# Fitting a minibinder to glutathione-specific gamma-glutamylcyclotransferase

A surface that mixes methionine, valine and leucine with threonines and charged residues poses an awkward chemical problem. A binder has to cover the greasy side chains while leaving nearby polar groups either in water or paired with new partners. The site considered here, formed by helices and loops of a metazoan glutathione-specific gamma-glutamylcyclotransferase, was such a surface, and its partner was a 64-residue helical minibinder. All the complexes were modeled, so both structures and binding outcomes are predictions rather than measurements.

Target sequence: MGFNAETADSSGSVVWVFGYGSLLWKTNFPYKRKVIGFVKGYDRRFWQASVKHRGTTEMPGRVVTLVKNNEGVTWGIAFEVKPSDVPEVIAYLDKRECGGYTTQEVTFHPHDPSHREPFKVLVYIATESNPNYLGPQTIESLATRIVMSTGESGPNTEYVLELAKSMKEIAPHVPDEHLYGLSEKVKSLLRT

Starting binder sequence: MAEELSDEAALEMRAMIEEFPSYKSLKRYIKNFYKGGKGLGVSKKIMKFLKKELKEFKKKKEAQ

In silico complex, binder last:
């Protein structure tokens, strides 16, 4: 189920969008400001197949989604979209997240001295019902697939390395064995 | 000194390649792989591996 642009109050309501993947380095929509922080109850996992942007149907890539975990915390950026831009930004994100990502409203916890109170954000998630959701895979298998995959947006390796770089820039204090372990394995395979 | 791909990684990569339905489809994929890679993350060693496997794929199809 996607966000309906006709029901958005384009003149009166701010919408915040939470990025945890490529939005961190490739935002490509207008926003008023951005806030670093996290959402609770989710892990970031490279468990979604990519058959257009970072792979093909013959050689699918791997990109991130959020998976439910009561103990999980996922860091990223919330982007403030001014009311007049909301219809255009939502239409853009719906196209960009082709492949069945759904929108959900979740509570975002800012890590910014100027914003202390949690607030609601929209997030694009590929759930377990998504036909491209693959579920758990080892870091070794993910890295092997990633180094062999490319799509319309370029090599799948670029996606992994840019995400790891972005996370080091916005939240260097936060460990992420999955992301950083995958990034290191990809680098290792590329050096051989 | 460059190191070869591990036996496990090479085996998995060959299994992925074997899923292609034809030499023509694999060749097209490898051509696009070349064109998709500017900037981070495309290795000459992976490209060499893919070219070698394309030749082996062709030999297998011709031997049938």
């Amino acid at each position: 189920m996607g966000f309906n642009a006709e029901t958005a109050d384009s003149s009166g309501s701010v919408v915040w969008v939470f990025g945890y993947g490529s939005l961190l380095w490739k935002t490509n929509f207008p926003y008023k400001r951005k806030v670093i922080g996290f959402v609770k109850g989710y892990d970031r996992r490279f468990w979604q197949a990519s058959v257009k942007h970072r792979g093909t149907t013959e050689m699918p890539g791997r990109v991130v989604t959020l998976v439910k975990n009561n103990e999980g915390v996922t860091w990223g950026i919330a982007f403030e979209v001014k009311p007049s831009d909301v219809p255009e930004v939502i239409a853009y994100l719906d196209k960009r997240e082709c492949g069945g990502y759904t929108t959900q409203e979740v509570t975002f916890h800012p890590h910014d001295p100027s914003h202390r109170e949690p607030f609601k954000v929209l997030v694009y998630i590929a759930t377990e019902s998504n036909p491209n959701y693959l579920g758990p895979q080892t870091i070794e298998s993910l890295a092997t697939r990633i180094v062999m995959s490319t799509g319309e947006s370029g090599p799948n390796t670029e996606y992994v390395l840019e995400l790891a770089k972005s996370m080091k820039e916005i939240a260097p204090h936060v460990p992420d064995e999955h992301l950083y372990g995958l990034s290191e394995k990809v680098k290792s395979l590329l050096r051989t | 000194m460059a190191e070869e791909l591990s036996d496990e990684a090479a085996l998995e990569m060959r299994a992925m390649i074997e899923e292609f339905p034809s030499y023509k489809s694999l060749k097209r994929y490898i051509k696009n792989f070349y064109k998709g890679g500017k900037g981070l993350g495309v290795s000459k060693k992976i490209m060499k591996f893919l070219k070698k496997e394309l030749k082996e794929f062709k030999k297998k199809k011709e031997a049938q």

Each variant carried one binder mutation and was compared with the running best from which it was made, initially the starting design.

## Met16 to Trp

Met16, in the binder's first helix, lay against target Met59, Thr144, Arg145 and Met148. Swapping in Trp was predicted to leave a weaker binder of the target. The variant could not be placed reliably, so its contacts were unknown. A flexible methionine could probably settle among those neighbors in a way that a large, rigid indole could not.

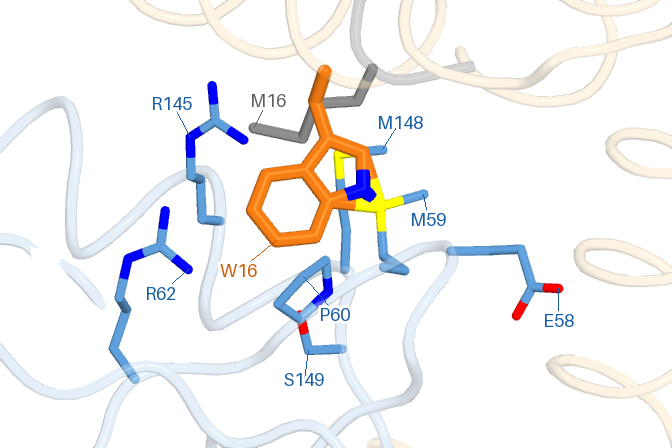
Met16 to Trp, with the old side chain in gray, the new one in orange and target residues, including Met59, Arg145 and Met148, in blue. Dashes in these pictures mark polar contacts in a single prediction; only those that persist from model to model count as bonds in the text.

## Ile46 to Met

Ile46, in the binder's third helix, only grazed target Val147 and Leu189. It seemed from the modeling that the Met variant bound less strongly than the running best. No dependable binding geometry emerged. Since the original contact was so light, the branched isoleucine may also have mattered for holding its own helix in position.

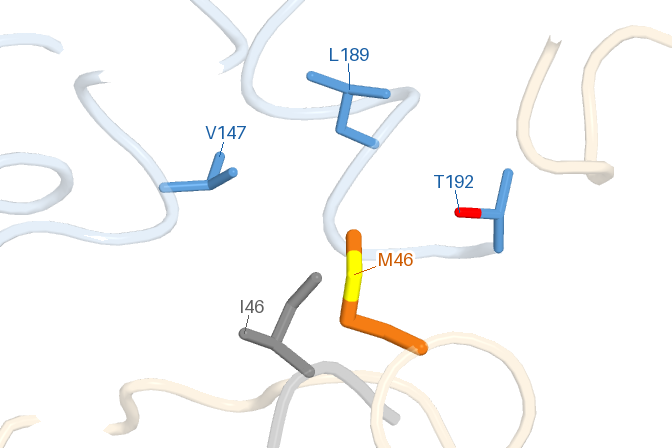
Ile46 to Met, with target Val147, Leu189 and Thr192.

## Phe33 to Arg

Phe33, in the binder's second helix, rested on target Met148 and Thr150. For predicted binding, Arg here was neutral, and the starting design remained the running best.

The arginine hydrogen-bonded to target Thr150 and the backbone of Val147. New polar contacts appeared elsewhere, including a salt bridge from binder Glu19 to target Arg145, while binder Met13 and Ile17 came away from target Met148. The polar gains may have roughly paid for the lost hydrophobic packing.

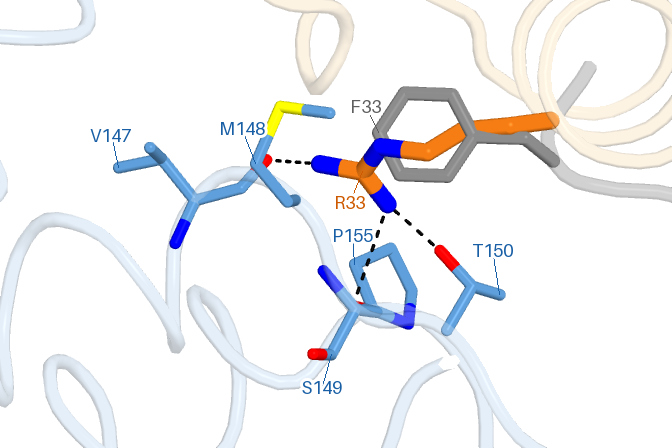
Phe33 to Arg, with target Val147, Met148 and Thr150.

## Glu12 to Asp

Glu12, in the binder's first helix, hydrogen-bonded to target Ser141 and lay against both that residue and Thr144. Computationally, the binder carrying Asp bound unfavorably compared with the running best. Its placement on the target was uncertain. Aspartate keeps the charge but is one methylene shorter and less suited to a helix, so reach or helix stability may have suffered.

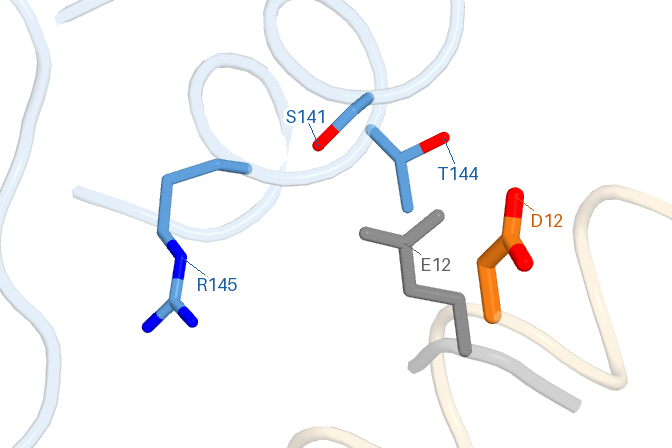
Glu12 to Asp, with target Ser141, Thr144 and Arg145.

## Met13 to Ser

Met13, next along the same binder helix, covered target Thr144 and Met148. Mutation to Ser was predicted to be unfavorable for binding. The model gave no trustworthy arrangement of the complex, but a small hydroxyl side chain would presumably have left bare the nonpolar surface that methionine had buried.

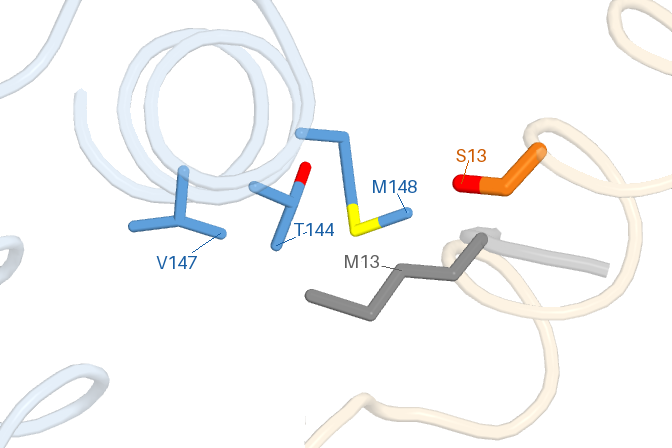
Met13 to Ser, with target Thr144, Val147 and Met148.

## Gly37 to Asn

Gly37, in the binder's second helix, made only glancing contact with target Pro155. Swapping in Asn was predicted to give a stronger binder, and this variant became the running best.

The new side chain sat against target Pro155. Binder Tyr29, Leu40 and Ile46 gained packing with target Thr150, Thr157 and Val147, respectively, although binder Glu12 and Ile17 lost some of theirs. Filling the space beside the proline probably helped, and replacing a flexible glycine may also have steadied the helix.

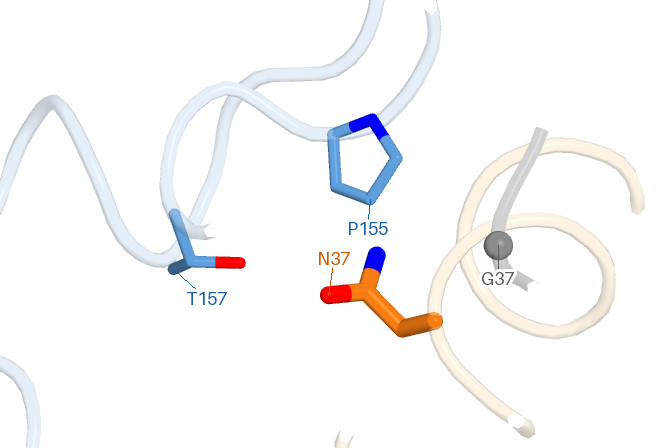
Gly37 to Asn, with target Pro155 and Thr157.

## Tyr29 to Phe

Tyr29, in the binder's second helix, touched target Thr56, Met59 and Thr150 and hydrogen-bonded to the backbone at Met148 and Thr150. In the prediction, the Phe variant seemed to bind less strongly than the running best.

The ring lay against target Met59 and Met148, but without a hydroxyl it could make neither hydrogen bond. That loss was the likely cost, and a new bond from binder Asn37 to target Thr150 evidently did not make up for it.

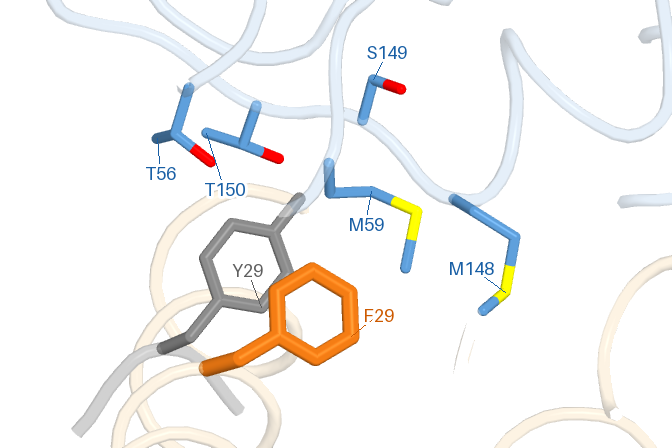
Tyr29 to Phe, with target Thr56, Met59, Met148 and Thr150.

## Asn32 to Arg

Asn32, also in the binder's second helix, just brushed target Thr150. For binding to the target, Arg was computed to be beneficial, and it joined Asn37 in the running best.

The arginine itself made no closer contact with Thr150. In the binder's first helix, Glu12, Met16 and Ile17 gained packing against target Ser141, Thr144 and Met148, respectively, while other contacts lapsed, including a salt bridge from binder Glu12 to target Arg145. The local contacts did not explain the gain, though arginine's greater helix propensity may have contributed.

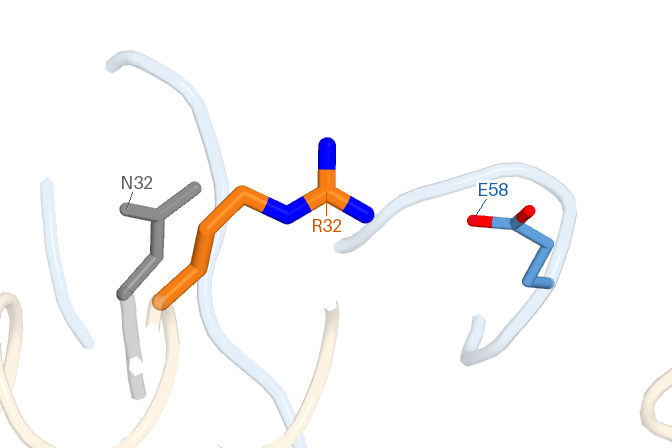
Asn32 to Arg, with target Glu58.

## Tyr29 to Phe, with Arg32 present

In the new running best, binder Tyr29 rested on target Met59 and hydrogen-bonded to the backbone of Met148. Computationally, the binder carrying Phe compared very unfavorably with that design.

The ring again met target Met59 and Met148 without a hydrogen bond, and binder Ile17 and Phe33 lost some packing. A penalty in both backgrounds suggested that the hydroxyl mattered, perhaps by satisfying a target backbone group that the ring shielded from water.

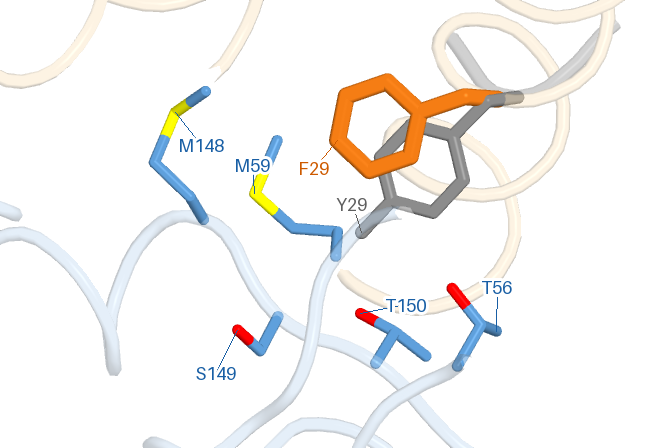
Tyr29 to Phe, with target Met59, Met148 and Thr150.

## Val42 to Leu

Val42, in the loop between the binder's second and third helices, scarcely reached target Thr192. Leu was unfavorable for modeled binding. Although longer, it found no consistent contact with the target. So small a change at the interface explained little; the loop may simply have been better shaped by a beta-branched residue.

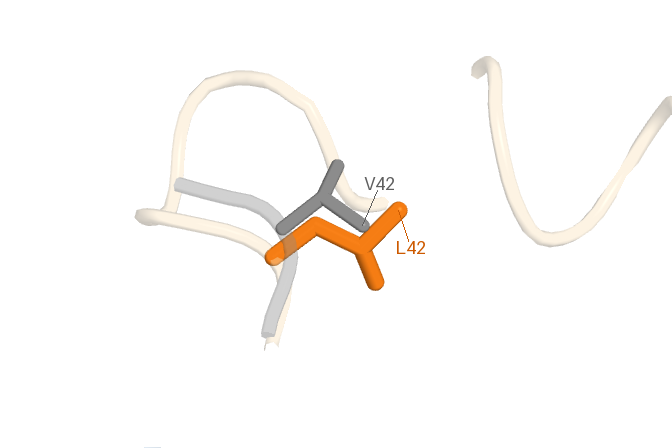
Val42 to Leu, with no target residue near enough to be drawn.

## Ser43 to Thr

Ser43, in the same binder loop, sat against target Leu190. Swapping in Thr was predicted to weaken binding. Yet the threonine touched more of the target, reaching Arg191 and Thr192 as well as Leu190. The contacts therefore did not account for the result, and the added methyl group may have disturbed the loop's preferred conformation.

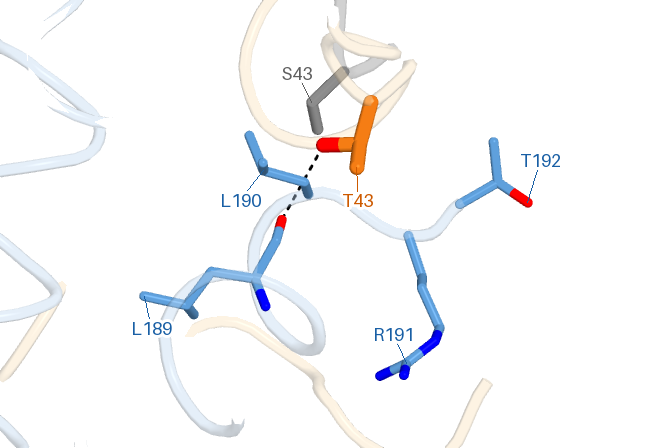
Ser43 to Thr, with target Leu190, Arg191 and Thr192.

## Ser43 to Pro

Binder Ser43, still resting on target Leu190, was next changed to Pro. It seemed from the calculation that this variant bound more strongly than the running best, so Pro43 was carried forward with Arg32 and Asn37.

Proline kept the contact with target Leu190. Binder Glu3 gained packing on target Ser188 and a main-chain hydrogen bond with Arg191. Binder Tyr29 settled onto target Met148 as binder Met16 and Ile17 left it. Proline restricts the backbone and may have fixed the loop in a useful shape. Taken with the threonine result, this pointed to conformation more than contact area.

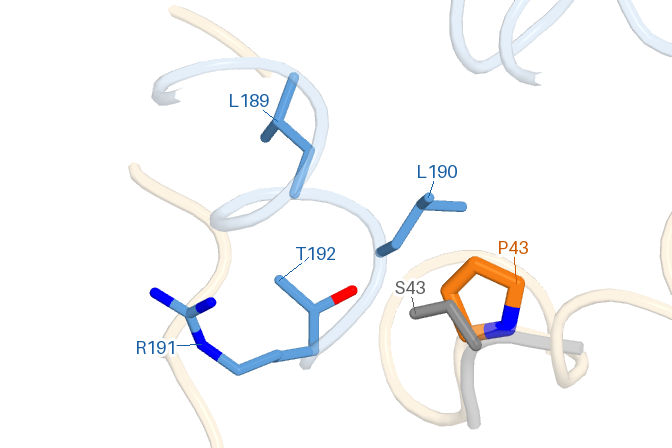
Ser43 to Pro, with target Leu189, Leu190, Arg191 and Thr192.

## Lys44 to Met

Lys44, in the binder's third helix, shared a backbone-to-backbone hydrogen bond with target Thr192. For predicted binding, Met was neutral, and it was not kept.

The methionine only skimmed Thr192, and binder Glu3 lost its contacts with target Arg191, including a salt bridge. Meanwhile, binder Met16 and Ile17 returned to target Met148, and binder Tyr29 bonded to the target backbone at Thr150. Gains in one region apparently offset losses in the other.

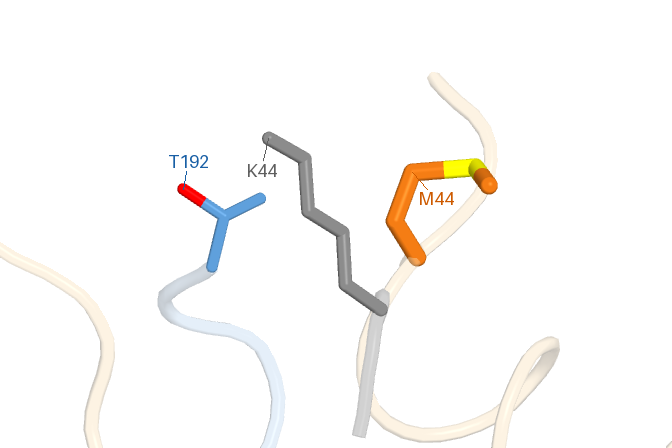
Lys44 to Met, with target Thr192.

## Phe33 to Arg, with Arg32, Asn37 and Pro43 present

Binder Phe33 now lay against target Met148. Computationally, the binder carrying Arg here bound far less favorably than the running best.

The arginine hydrogen-bonded to target Thr150 and the backbone of Val147 and Met148. Binder Ser6 and Glu8 gained contacts, but binder Glu3 lost packing on target Ser188 and Arg191, along with its backbone bond to the latter. Trading hydrophobic cover for polar bonds may have cost more in this setting, possibly because binder Arg32 now placed another positive charge next door. The earlier neutral result had not transferred to the new background.

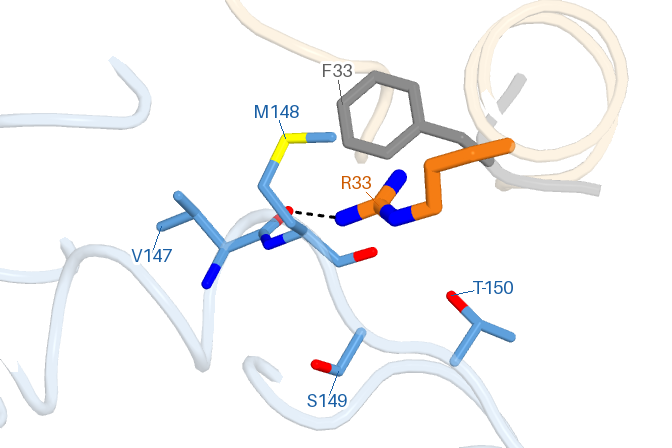
Phe33 to Arg, with target Val147, Met148, Ser149 and Thr150.

## Gly36 to Thr

Gly36, in the binder's second helix, was at the edge of contact with target Thr150 and Pro155. Thr was neutral for computed binding, so the glycine stayed.

The threonine hydrogen-bonded to target Thr150, and binder Met16 and Ile17 regained target Met148. Binder Glu3, however, lost contacts with target Ser188 and Arg191, which may have canceled the benefit.

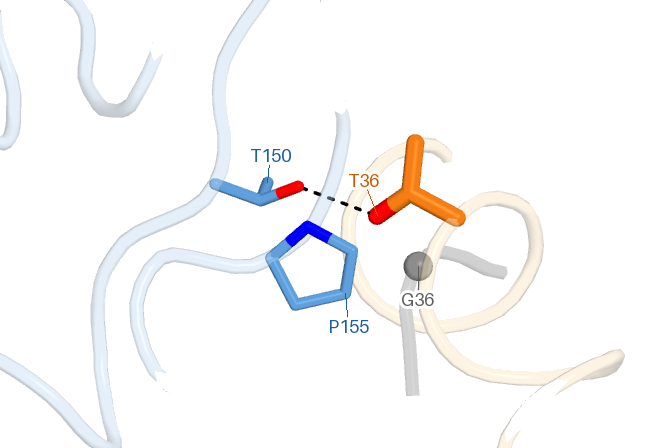
Gly36 to Thr, with target Thr150 and Pro155.

## Ile46 to Trp

In the running best, binder Ile46 nestled against target Val147. Swapping in Trp was predicted to leave a much weaker binder. As with methionine at this position, no reliable complex emerged. Both results suggested a space suited to a compact, branched side chain, with the indole probably too bulky to fit.

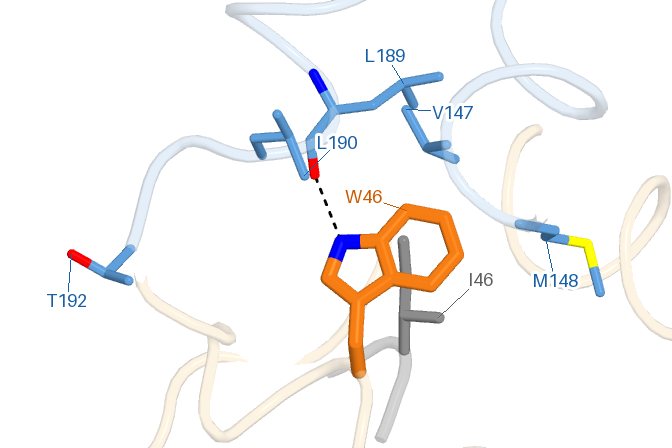
Ile46 to Trp, with target Val147, Met148, Leu189 and Leu190.

## Glu3 to Ile

Glu3, in the binder's N-terminal loop, touched target Ser188, Arg191 and Thr192, making both a salt bridge and a main-chain hydrogen bond with Arg191. In the model, the Ile variant seemed to bind far less strongly than the running best.

Isoleucine still touched target Ser188 and Arg191 but made neither polar interaction, and binder Lys44 lost its backbone bond to target Thr192. Placing a hydrophobic group beside the arginine was probably costly. The broken bonds alone were an incomplete explanation, since Lys44 to Met had shed them with no net predicted penalty.

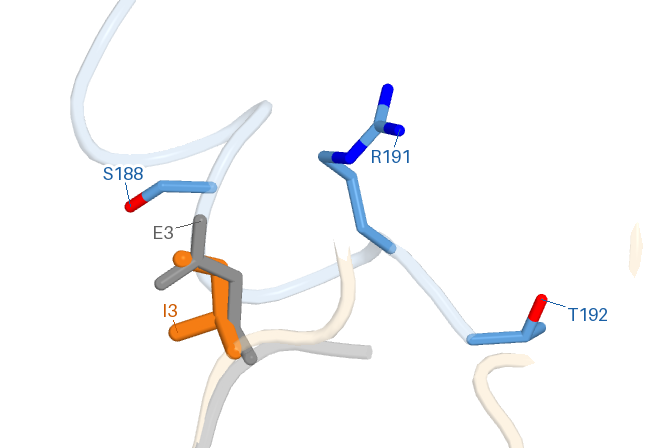
Glu3 to Ile, with target Ser188, Arg191 and Thr192.

## The overall best: Asn32 to Arg, Gly37 to Asn and Ser43 to Pro

The best design carried these three mutations. It was predicted to bind far better than the starting design, and its interface was modeled with confidence.

Final binder sequence: MAEELSDEAALEMRAMIEEFPSYKSLKRYIKRFYKGNKGLGVPKKIMKFLKKELKEFKKKKEAQ

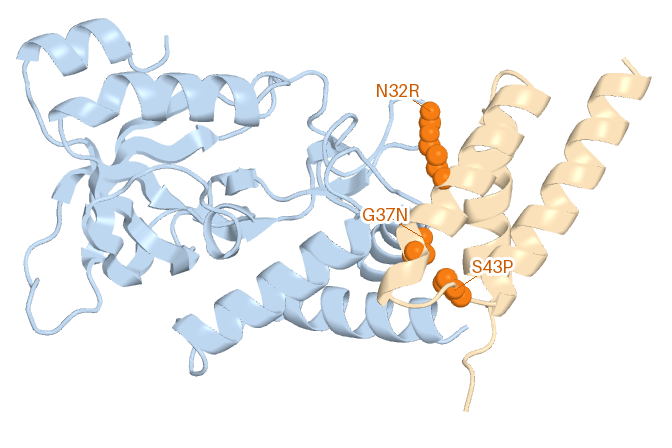
The whole final complex, with the target in pale blue, the binder in pale orange and the side chains that differ from the start as orange spheres.

## What this target wants from a binder

The predictions favored hydrophobic cover over target Met59, Thr144, Val147 and Met148. The binder supplied it with flexible methionines at 13 and 16, aromatic rings at 29 and 33, and a compact isoleucine at 46. Binder Phe20 also covered target Met59, though it was never varied. Alongside this packing, the models preferred particular polar groups on the binder: the Tyr29 hydroxyl for the target backbone at Met148, the full length of Glu12 for target Ser141 and Thr144, and Glu3 beside target Arg191.

Elsewhere in the binder, the predictions favored Arg32 and Asn37 in the second helix and Val42 and Pro43 in the following loop. Of these, only Pro43 made a clear target contact in the final model, with Leu190, so their value may have lain largely in shaping the binder.

The predictions argued against tryptophan at binder positions 16 and 46, methionine at 46, shorter side chains at 12 and 13, leucine at 42, threonine at 43 and isoleucine at 3. They also disfavored removing the hydroxyl at 29. Arginine in place of the ring at 33 was neutral at best, despite the hydrogen bonds it added.